Researcher: A helical arginine near the C-terminus stands out at this tyrosine-rich site on the YdhG-like domain-containing protein from Pseudomonadota.

The target is: MASSAAKTVAAYLAELAPERRAVVAAVRDLVKAHLPPGYVEEMSYGMIAWNIPLARYPKTYNGQPLCYAALAAQKNAYSLYLNCVYADSERERRLREAYARAGLKLDMGKSCLRFKSLDGLLSDEVGTIIASTSVEQYIAMYEASRKG

The starting nanobody, numbered sequentially along its chain, is: EVQLVESGGGVVQPGGSLRLSCAASGFTIDDYEMYWYRQAAGIERELIAYINIIGYTGYVDSVKGRFTISRDNSENTMYLQMNSLRAEDTGLYYCARDDNFFVLGPRPDPKFLHWGQGTLVTVSS

Here is the predicted structure of the unmutated complex.
Amino acid sequence: MASSAAKTVAAYLAELAPERRAVVAAVRDLVKAHLPPGYVEEMSYGMIAWNIPLARYPKTYNGQPLCYAALAAQKNAYSLYLNCVYADSERERRLREAYARAGLKLDMGKSCLRFKSLDGLLSDEVGTIIASTSVEQYIAMYEASRKG
Amino acid sequence: EVQLVESGGGVVQPGGSLRLSCAASGFTIDDYEMYWYRQAAGIERELIAYINIIGYTGYVDSVKGRFTISRDNSENTMYLQMNSLRAEDTGLYYCARDDNFFVLGPRPDPKFLHWGQGTLVTVSS
């Protein structure tokens, strides 16, 4: 396996070299500072994830918790999943415009924002996105995706 | 346009090996969770392996230890190395890209997968 088998966030952070640990810890703190109530932090599939617990919403198509955001260190970058951006083209547009105004390169796949250092992450914009979608709203987005 | 093209299938004796390729175009392969499925005659497609964006891999028990999923970003291609092949491995092998992200894990919703055309693997003596 090329990724972490850590079962706790503390163990995951302990595996990282100090410079990388500091970046991941800082972004984790950013997420936690803006995260709406009801999302729970845990390790999922090699990443720090912020999920809706199955006790709150059990009826997902694969029996796994709905995942709102996730964070991992990769070989040459860090990845932050911002899943509410994928479902809302206006949020994606605003993020791209903010990066352009800041003169920063936005390296974004599907819902995954890649960055090489904290300087490459617009913390205020990311925080706004993280704060934007309550557990109830995110469940509604998921249920709407199932109808289409 | 998003396209996935599988290759490398063929006829092989039990115990043999094949390496399947899934060439991606229209997107960058390491931006997505990617999957291998297989379909034996008369059966629904069955997930066999996946690799997520950060390289976390998973396998169903029937192939674990025999099959290895990997990708090469410079070639924009995913691979499935299949060793110790058995008659029950016979089937049409598909790669797939997951467009849905609401849940993590090895069982995506097939409704939201982009599929390749498949490559046939036949294991017979």

Modeller: Every structure and outcome here is computed, not measured. A change carries forward only if it improves on the running best.

Researcher: How does the first trial, F102R in CDR3, compare with the start?

Modeller: It probably underperforms by far. Phe102 lies against the target's helical Tyr138, Met141, Tyr142 and Ser145. Arginine loses that packing and sits near target Arg114 in a shifted pose, suggesting that charge suits this largely hydrophobic patch poorly.

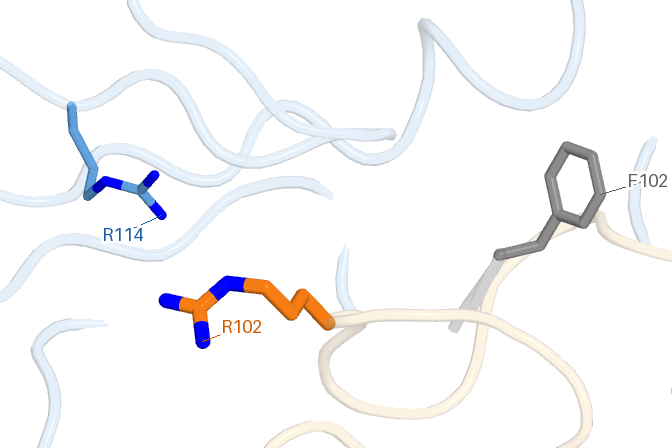
F102R near target Arg114, with the old binder laid onto the new pose (old side chain gray, new orange, target blue). These views use one predicted model apiece and draw its polar contacts as dashes; the description keeps to bonds found in a majority of the models.

Researcher: What is your verdict on D109Y in CDR3?

Modeller: Very unfavourable; predicted binding drops sharply. Asp109 touches target Tyr61 and forms a salt bridge with Arg146. Losing that pairing may matter, but the variant cannot be placed reliably.

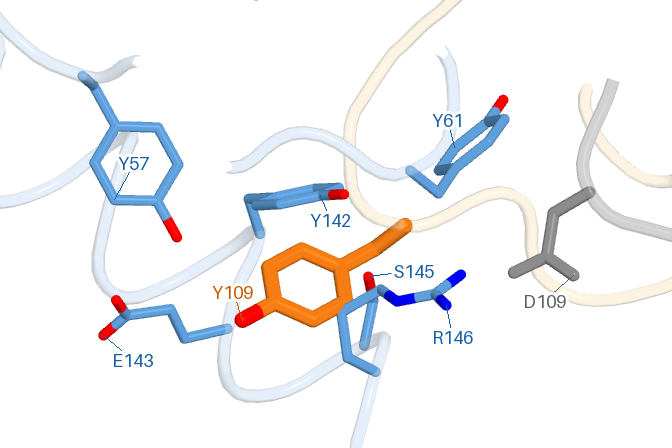
D109Y laid onto the earlier pose, near target Tyr61 and Arg146.

Researcher: With I54N alone, in CDR2, would binding remain the same?

Modeller: No, it is predicted to decrease greatly. Ile54 fits against target Gly46, Met47, Ala72 and Gln74. Asparagine keeps only Gln74 and adds a hydrogen bond to target Ser79, apparently a poor exchange for nonpolar packing.

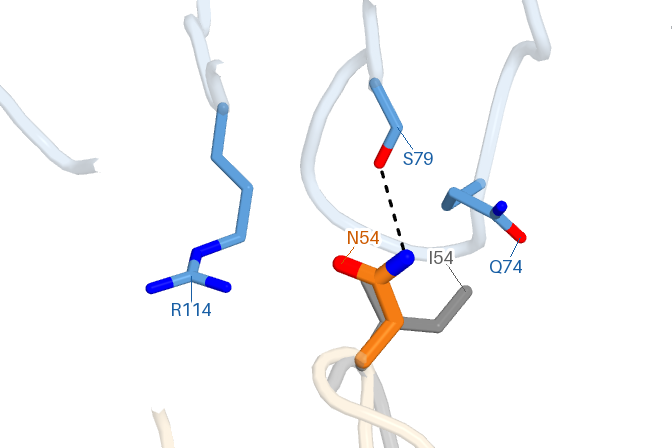
I54N near target Gln74 and Ser79, with the old binder superimposed.

Researcher: Is Y32Q+F101T+F102M, across CDR1 and CDR3, bad news?

Modeller: No, the prediction is neutral. Gln32 loosens contact with target Lys110, while Thr101 trades aromatic packing for hydrogen bonds to target Asn83 and Ser111. Met102 covers much of phenylalanine's patch. Their separate effects are unresolved.

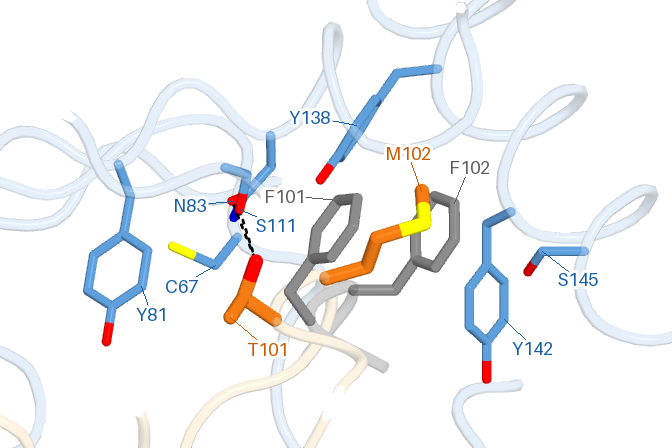
F101T+F102M near target Asn83, Ser111, Tyr138 and Tyr142.

Researcher: Could Y56N in CDR2 give a tighter hold?

Modeller: No, a looser one is expected. Tyr56 rests on target Ser3, Tyr45 and Gly46. Asparagine hydrogen-bonds to the first two, but seemingly cannot replace the ring's broad surface.

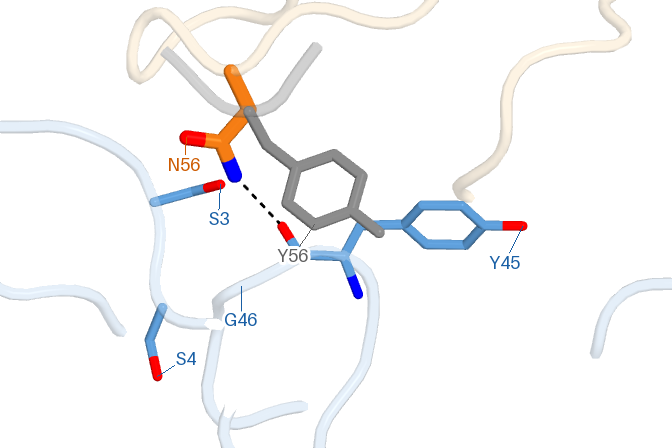
Y56N near target Ser3, Tyr45 and Gly46.

Researcher: Does I53P, in the same loop, retain less affinity?

Modeller: No, predicted affinity is similar. Proline keeps isoleucine's contact with target Tyr81 but loses Cys112 and, lacking an amide hydrogen, the backbone bond to Gln74. Those two seem dispensable.

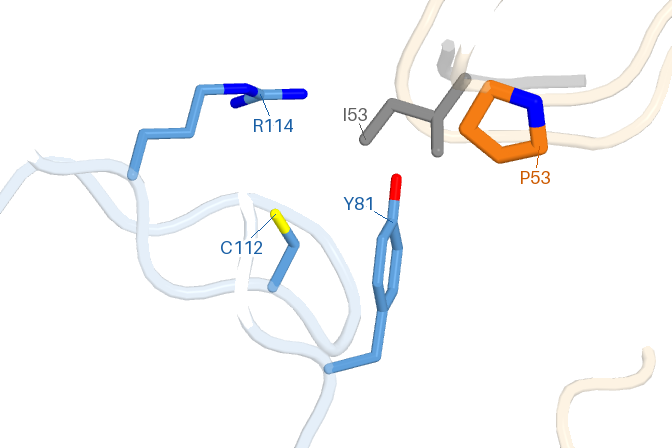
I53P near target Tyr81 and Cys112.

Researcher: How does nearby G55Y compare?

Modeller: It probably matches the running best. Both residues merely graze target Ser3, so the ring finds little to grip.

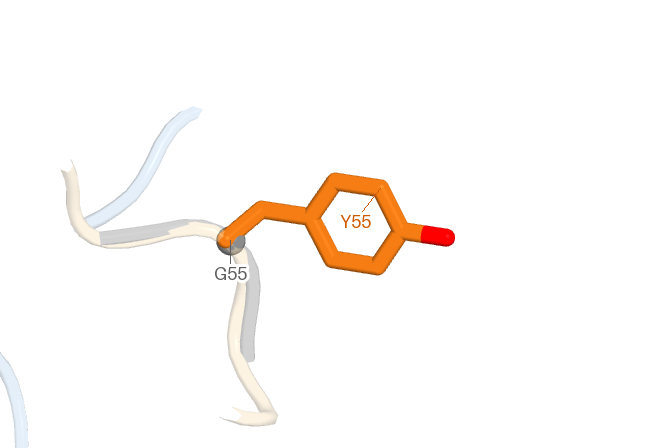
G55Y, with no target residue close enough to draw.

Researcher: Your verdict on N52D in CDR2?

Modeller: Unfavourable; computed binding goes down. Asn52 hydrogen-bonds to the backbone of target Tyr45. Aspartate still bonds to that residue but cannot donate to a backbone carbonyl, which may explain the decline.

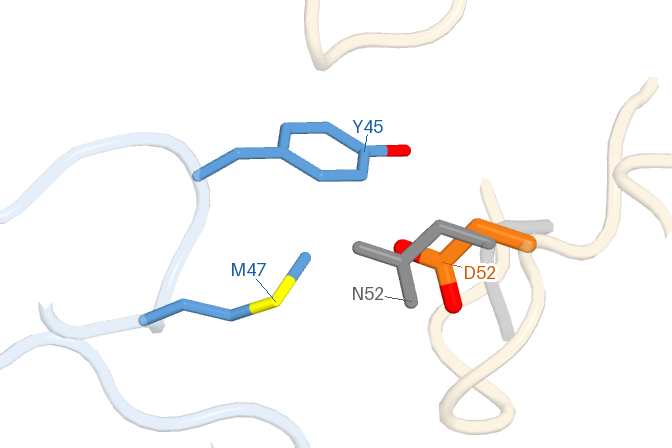
N52D near target Tyr45 and Met47.

Researcher: Would binding stay the same with I54V+R107E+F112D?

Modeller: Yes, roughly, as modelled. Valine, still nonpolar, preserves most of Ile54's packing. In CDR3, Arg107 and Phe112 only brush the target; Glu107 gains a backbone hydrogen bond to target Asn62, while Asp112 stays peripheral.

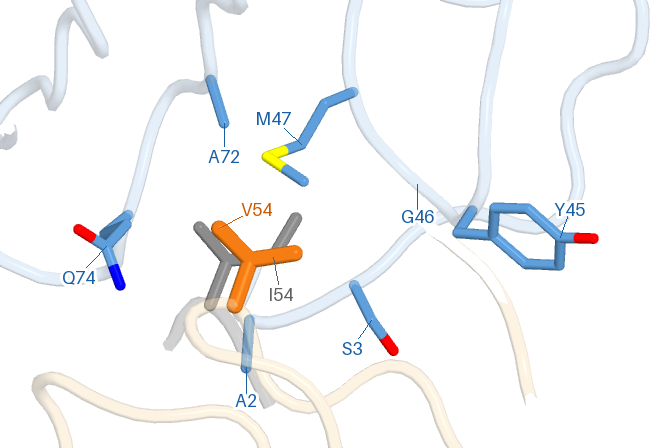
I54V near target Met47, Ala72 and Gln74.

Researcher: Is Y32L in CDR1 bad news?

Modeller: No, it is predicted to be neutral. Leucine leans on target Lys110 as tyrosine does, so that contact apparently needs no ring.

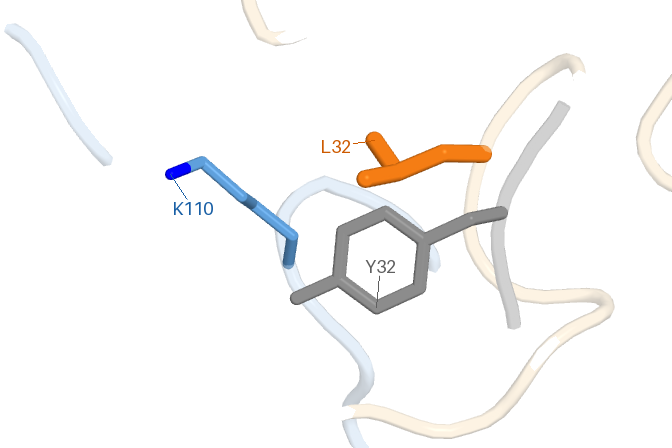
Y32L beside target Lys110.

Researcher: Could F102W tighten the hold?

Modeller: No, the modelled hold stays similar. Tryptophan keeps phenylalanine's contacts, reaches target Leu66 and Ala87, and hydrogen-bonds to Ser145. The patch seems to accept a larger hydrophobic group without rewarding it.

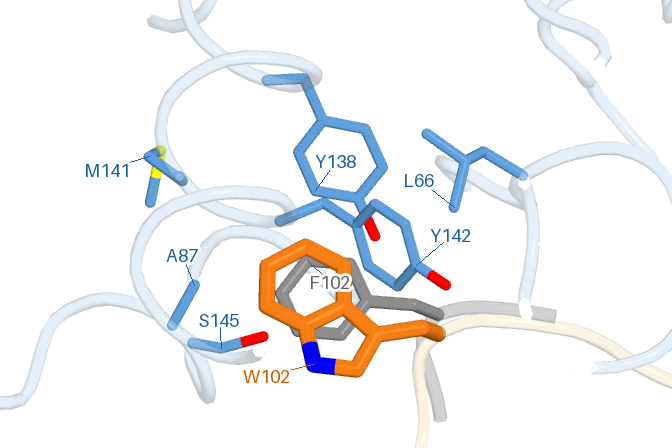
F102W near target Tyr138, Met141, Tyr142 and Ser145.

Researcher: Does N100D in CDR3 retain less affinity?

Modeller: No, it is predicted to hold more, and becomes the running best. Asn100 hardly reaches the target, whereas aspartate forms a salt bridge with target Arg146 and a backbone hydrogen bond to Lys110. Complementary charge plausibly explains the gain.

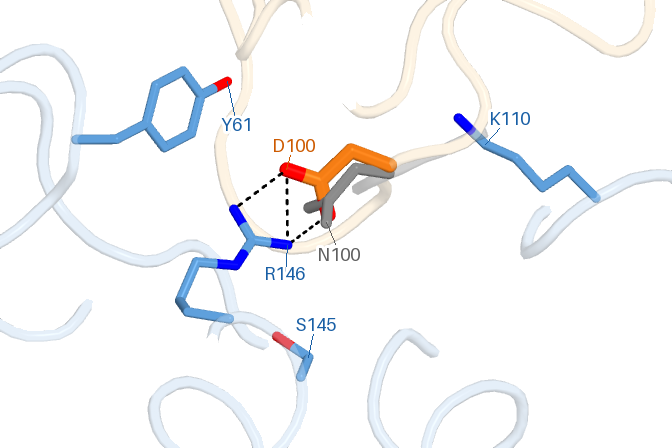
N100D near target Lys110 and Arg146.

Researcher: How does F112L fare on that background?

Modeller: It probably underperforms. Binder Phe112 now lies against target Arg146, which leucine scarcely reaches. An aromatic face may suit arginine's flat, charged group better, although the earlier combination containing F112D is tolerated before this contact forms.

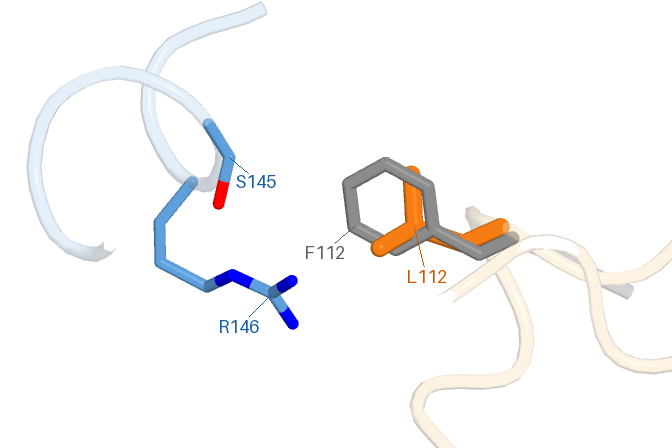
F112L near target Ser145 and Arg146.

Researcher: Your verdict on V103A in CDR3?

Modeller: Neutral; predicted binding is flat. Alanine gives up valine's contacts with target Tyr61, Gln64 and Leu66. New ones elsewhere, including a salt bridge from binder Glu33 to target Lys110, may compensate.

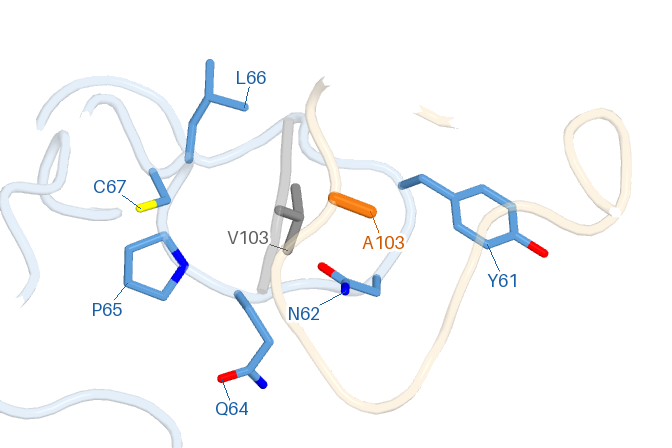
V103A near target Tyr61, Gln64 and Leu66.

Researcher: If G58E in CDR2 were the only difference, would binding stay level?

Modeller: No, it is expected to increase, so G58E joins N100D in the running best. Glycine has no stable contact, and glutamate only skims target Tyr45. Binder Glu33 gains bonds to target Tyr81 and Lys110, but the local contacts don't explain the improvement.

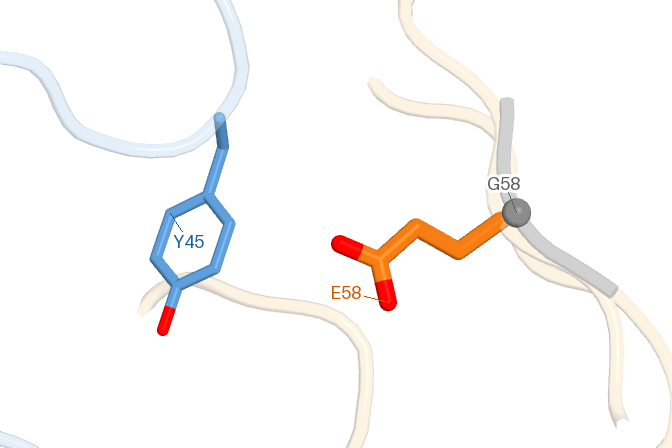
G58E near target Tyr45.

Researcher: Is Y56H+D100Y+D109T bad news?

Modeller: Yes, predicted binding suffers badly. His56 loses tyrosine's packing, and both aspartate bridges to target Arg146 vanish. The pose shifts, with Tyr100 and Thr109 meeting target Tyr86. Lost charge pairing is a plausible cause, though no single change can be blamed.

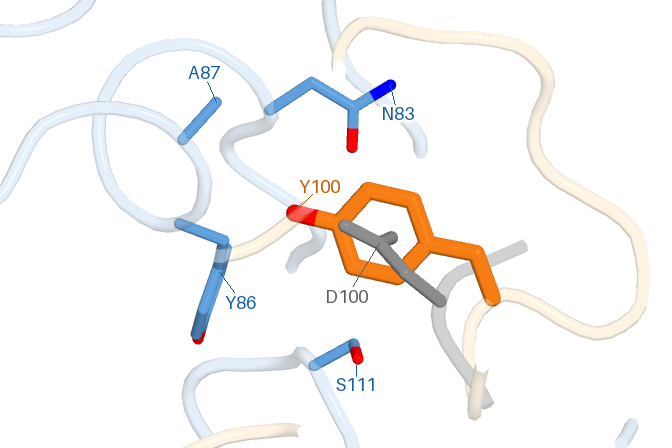
D100Y near target Tyr86 and Ser111, with the old binder superimposed.

Researcher: Could D31L+D98N+R107T give a tighter hold?

Modeller: Yes, a tighter hold is predicted, and all three carry forward. In CDR1, Leu31 exchanges a salt bridge with target Arg114 for packing against Met108, Cys112 and Arg114 itself. In CDR3, Asn98 loses aspartate's bonds to target Lys110, and Thr107 loses arginine's bond to Asn62. The new packing may outweigh those losses, but no trial isolates it.

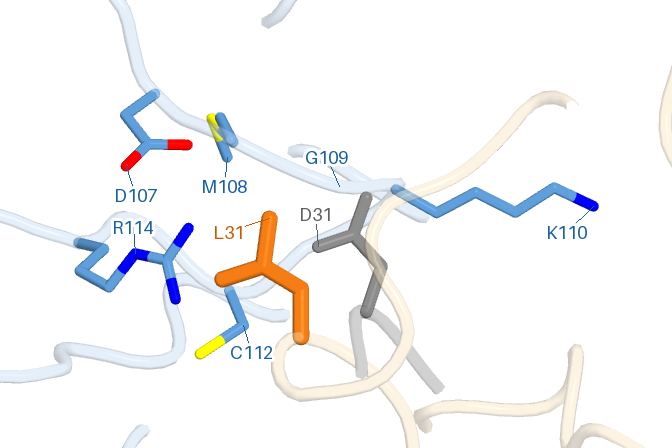
D31L near target Met108, Gly109, Cys112 and Arg114.

Researcher: Does D99Y+D100L+F101T in CDR3 retain less affinity?

Modeller: Yes, computed affinity is lower. Tyr99 and Leu100 forfeit salt bridges to target Lys110 and Arg146 respectively, and Thr101 sheds phenylalanine's packing. Leucine's contacts with target Tyr86 and Ala87, and threonine's bond to Ser111, apparently fall short of compensating.

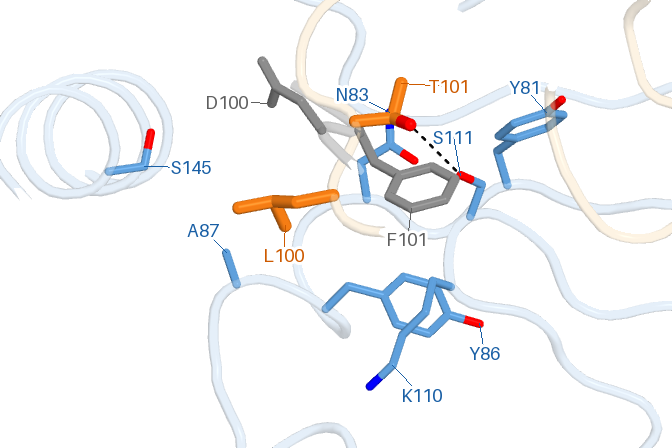
D100L+F101T near target Asn83, Tyr86, Ala87 and Ser111.

Researcher: Which design ranks best overall?

Modeller: The one carrying D31L+G58E+D98N+N100D+R107T, predicted to bind far better than the start.

Its sequence is: EVQLVESGGGVVQPGGSLRLSCAASGFTIDLYEMYWYRQAAGIERELIAYINIIGYTEYVDSVKGRFTISRDNSENTMYLQMNSLRAEDTGLYYCARNDDFFVLGPTPDPKFLHWGQGTLVTVSS

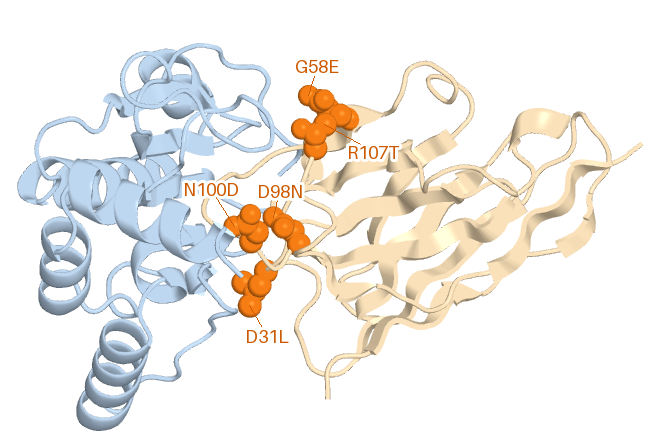
The final complex, with the target pale blue, the binder pale orange and side chains differing from the start as orange spheres.

Researcher: What does this target want from a binder?

Modeller: The predictions favor nonpolar packing supported by acidic partners for the target's basic residues. Binder position 102 suits a large hydrophobic side chain against the helix bearing target Tyr138 and Tyr142. CDR2 does best with a branched nonpolar residue at 54, an amide at 52 and tyrosine at 56.

Around target Arg146 and Tyr61, they favor binder Asp100, Asp109 and Phe112. Binder Glu58 helps for unclear reasons, while Leu31 and Asp99 have support only from combined changes. Positions 32, 53, 55 and 103 tolerate the replacements tried.

They argue against arginine at 102, asparagine at 54 or 56, and removing the acids that face target Arg146.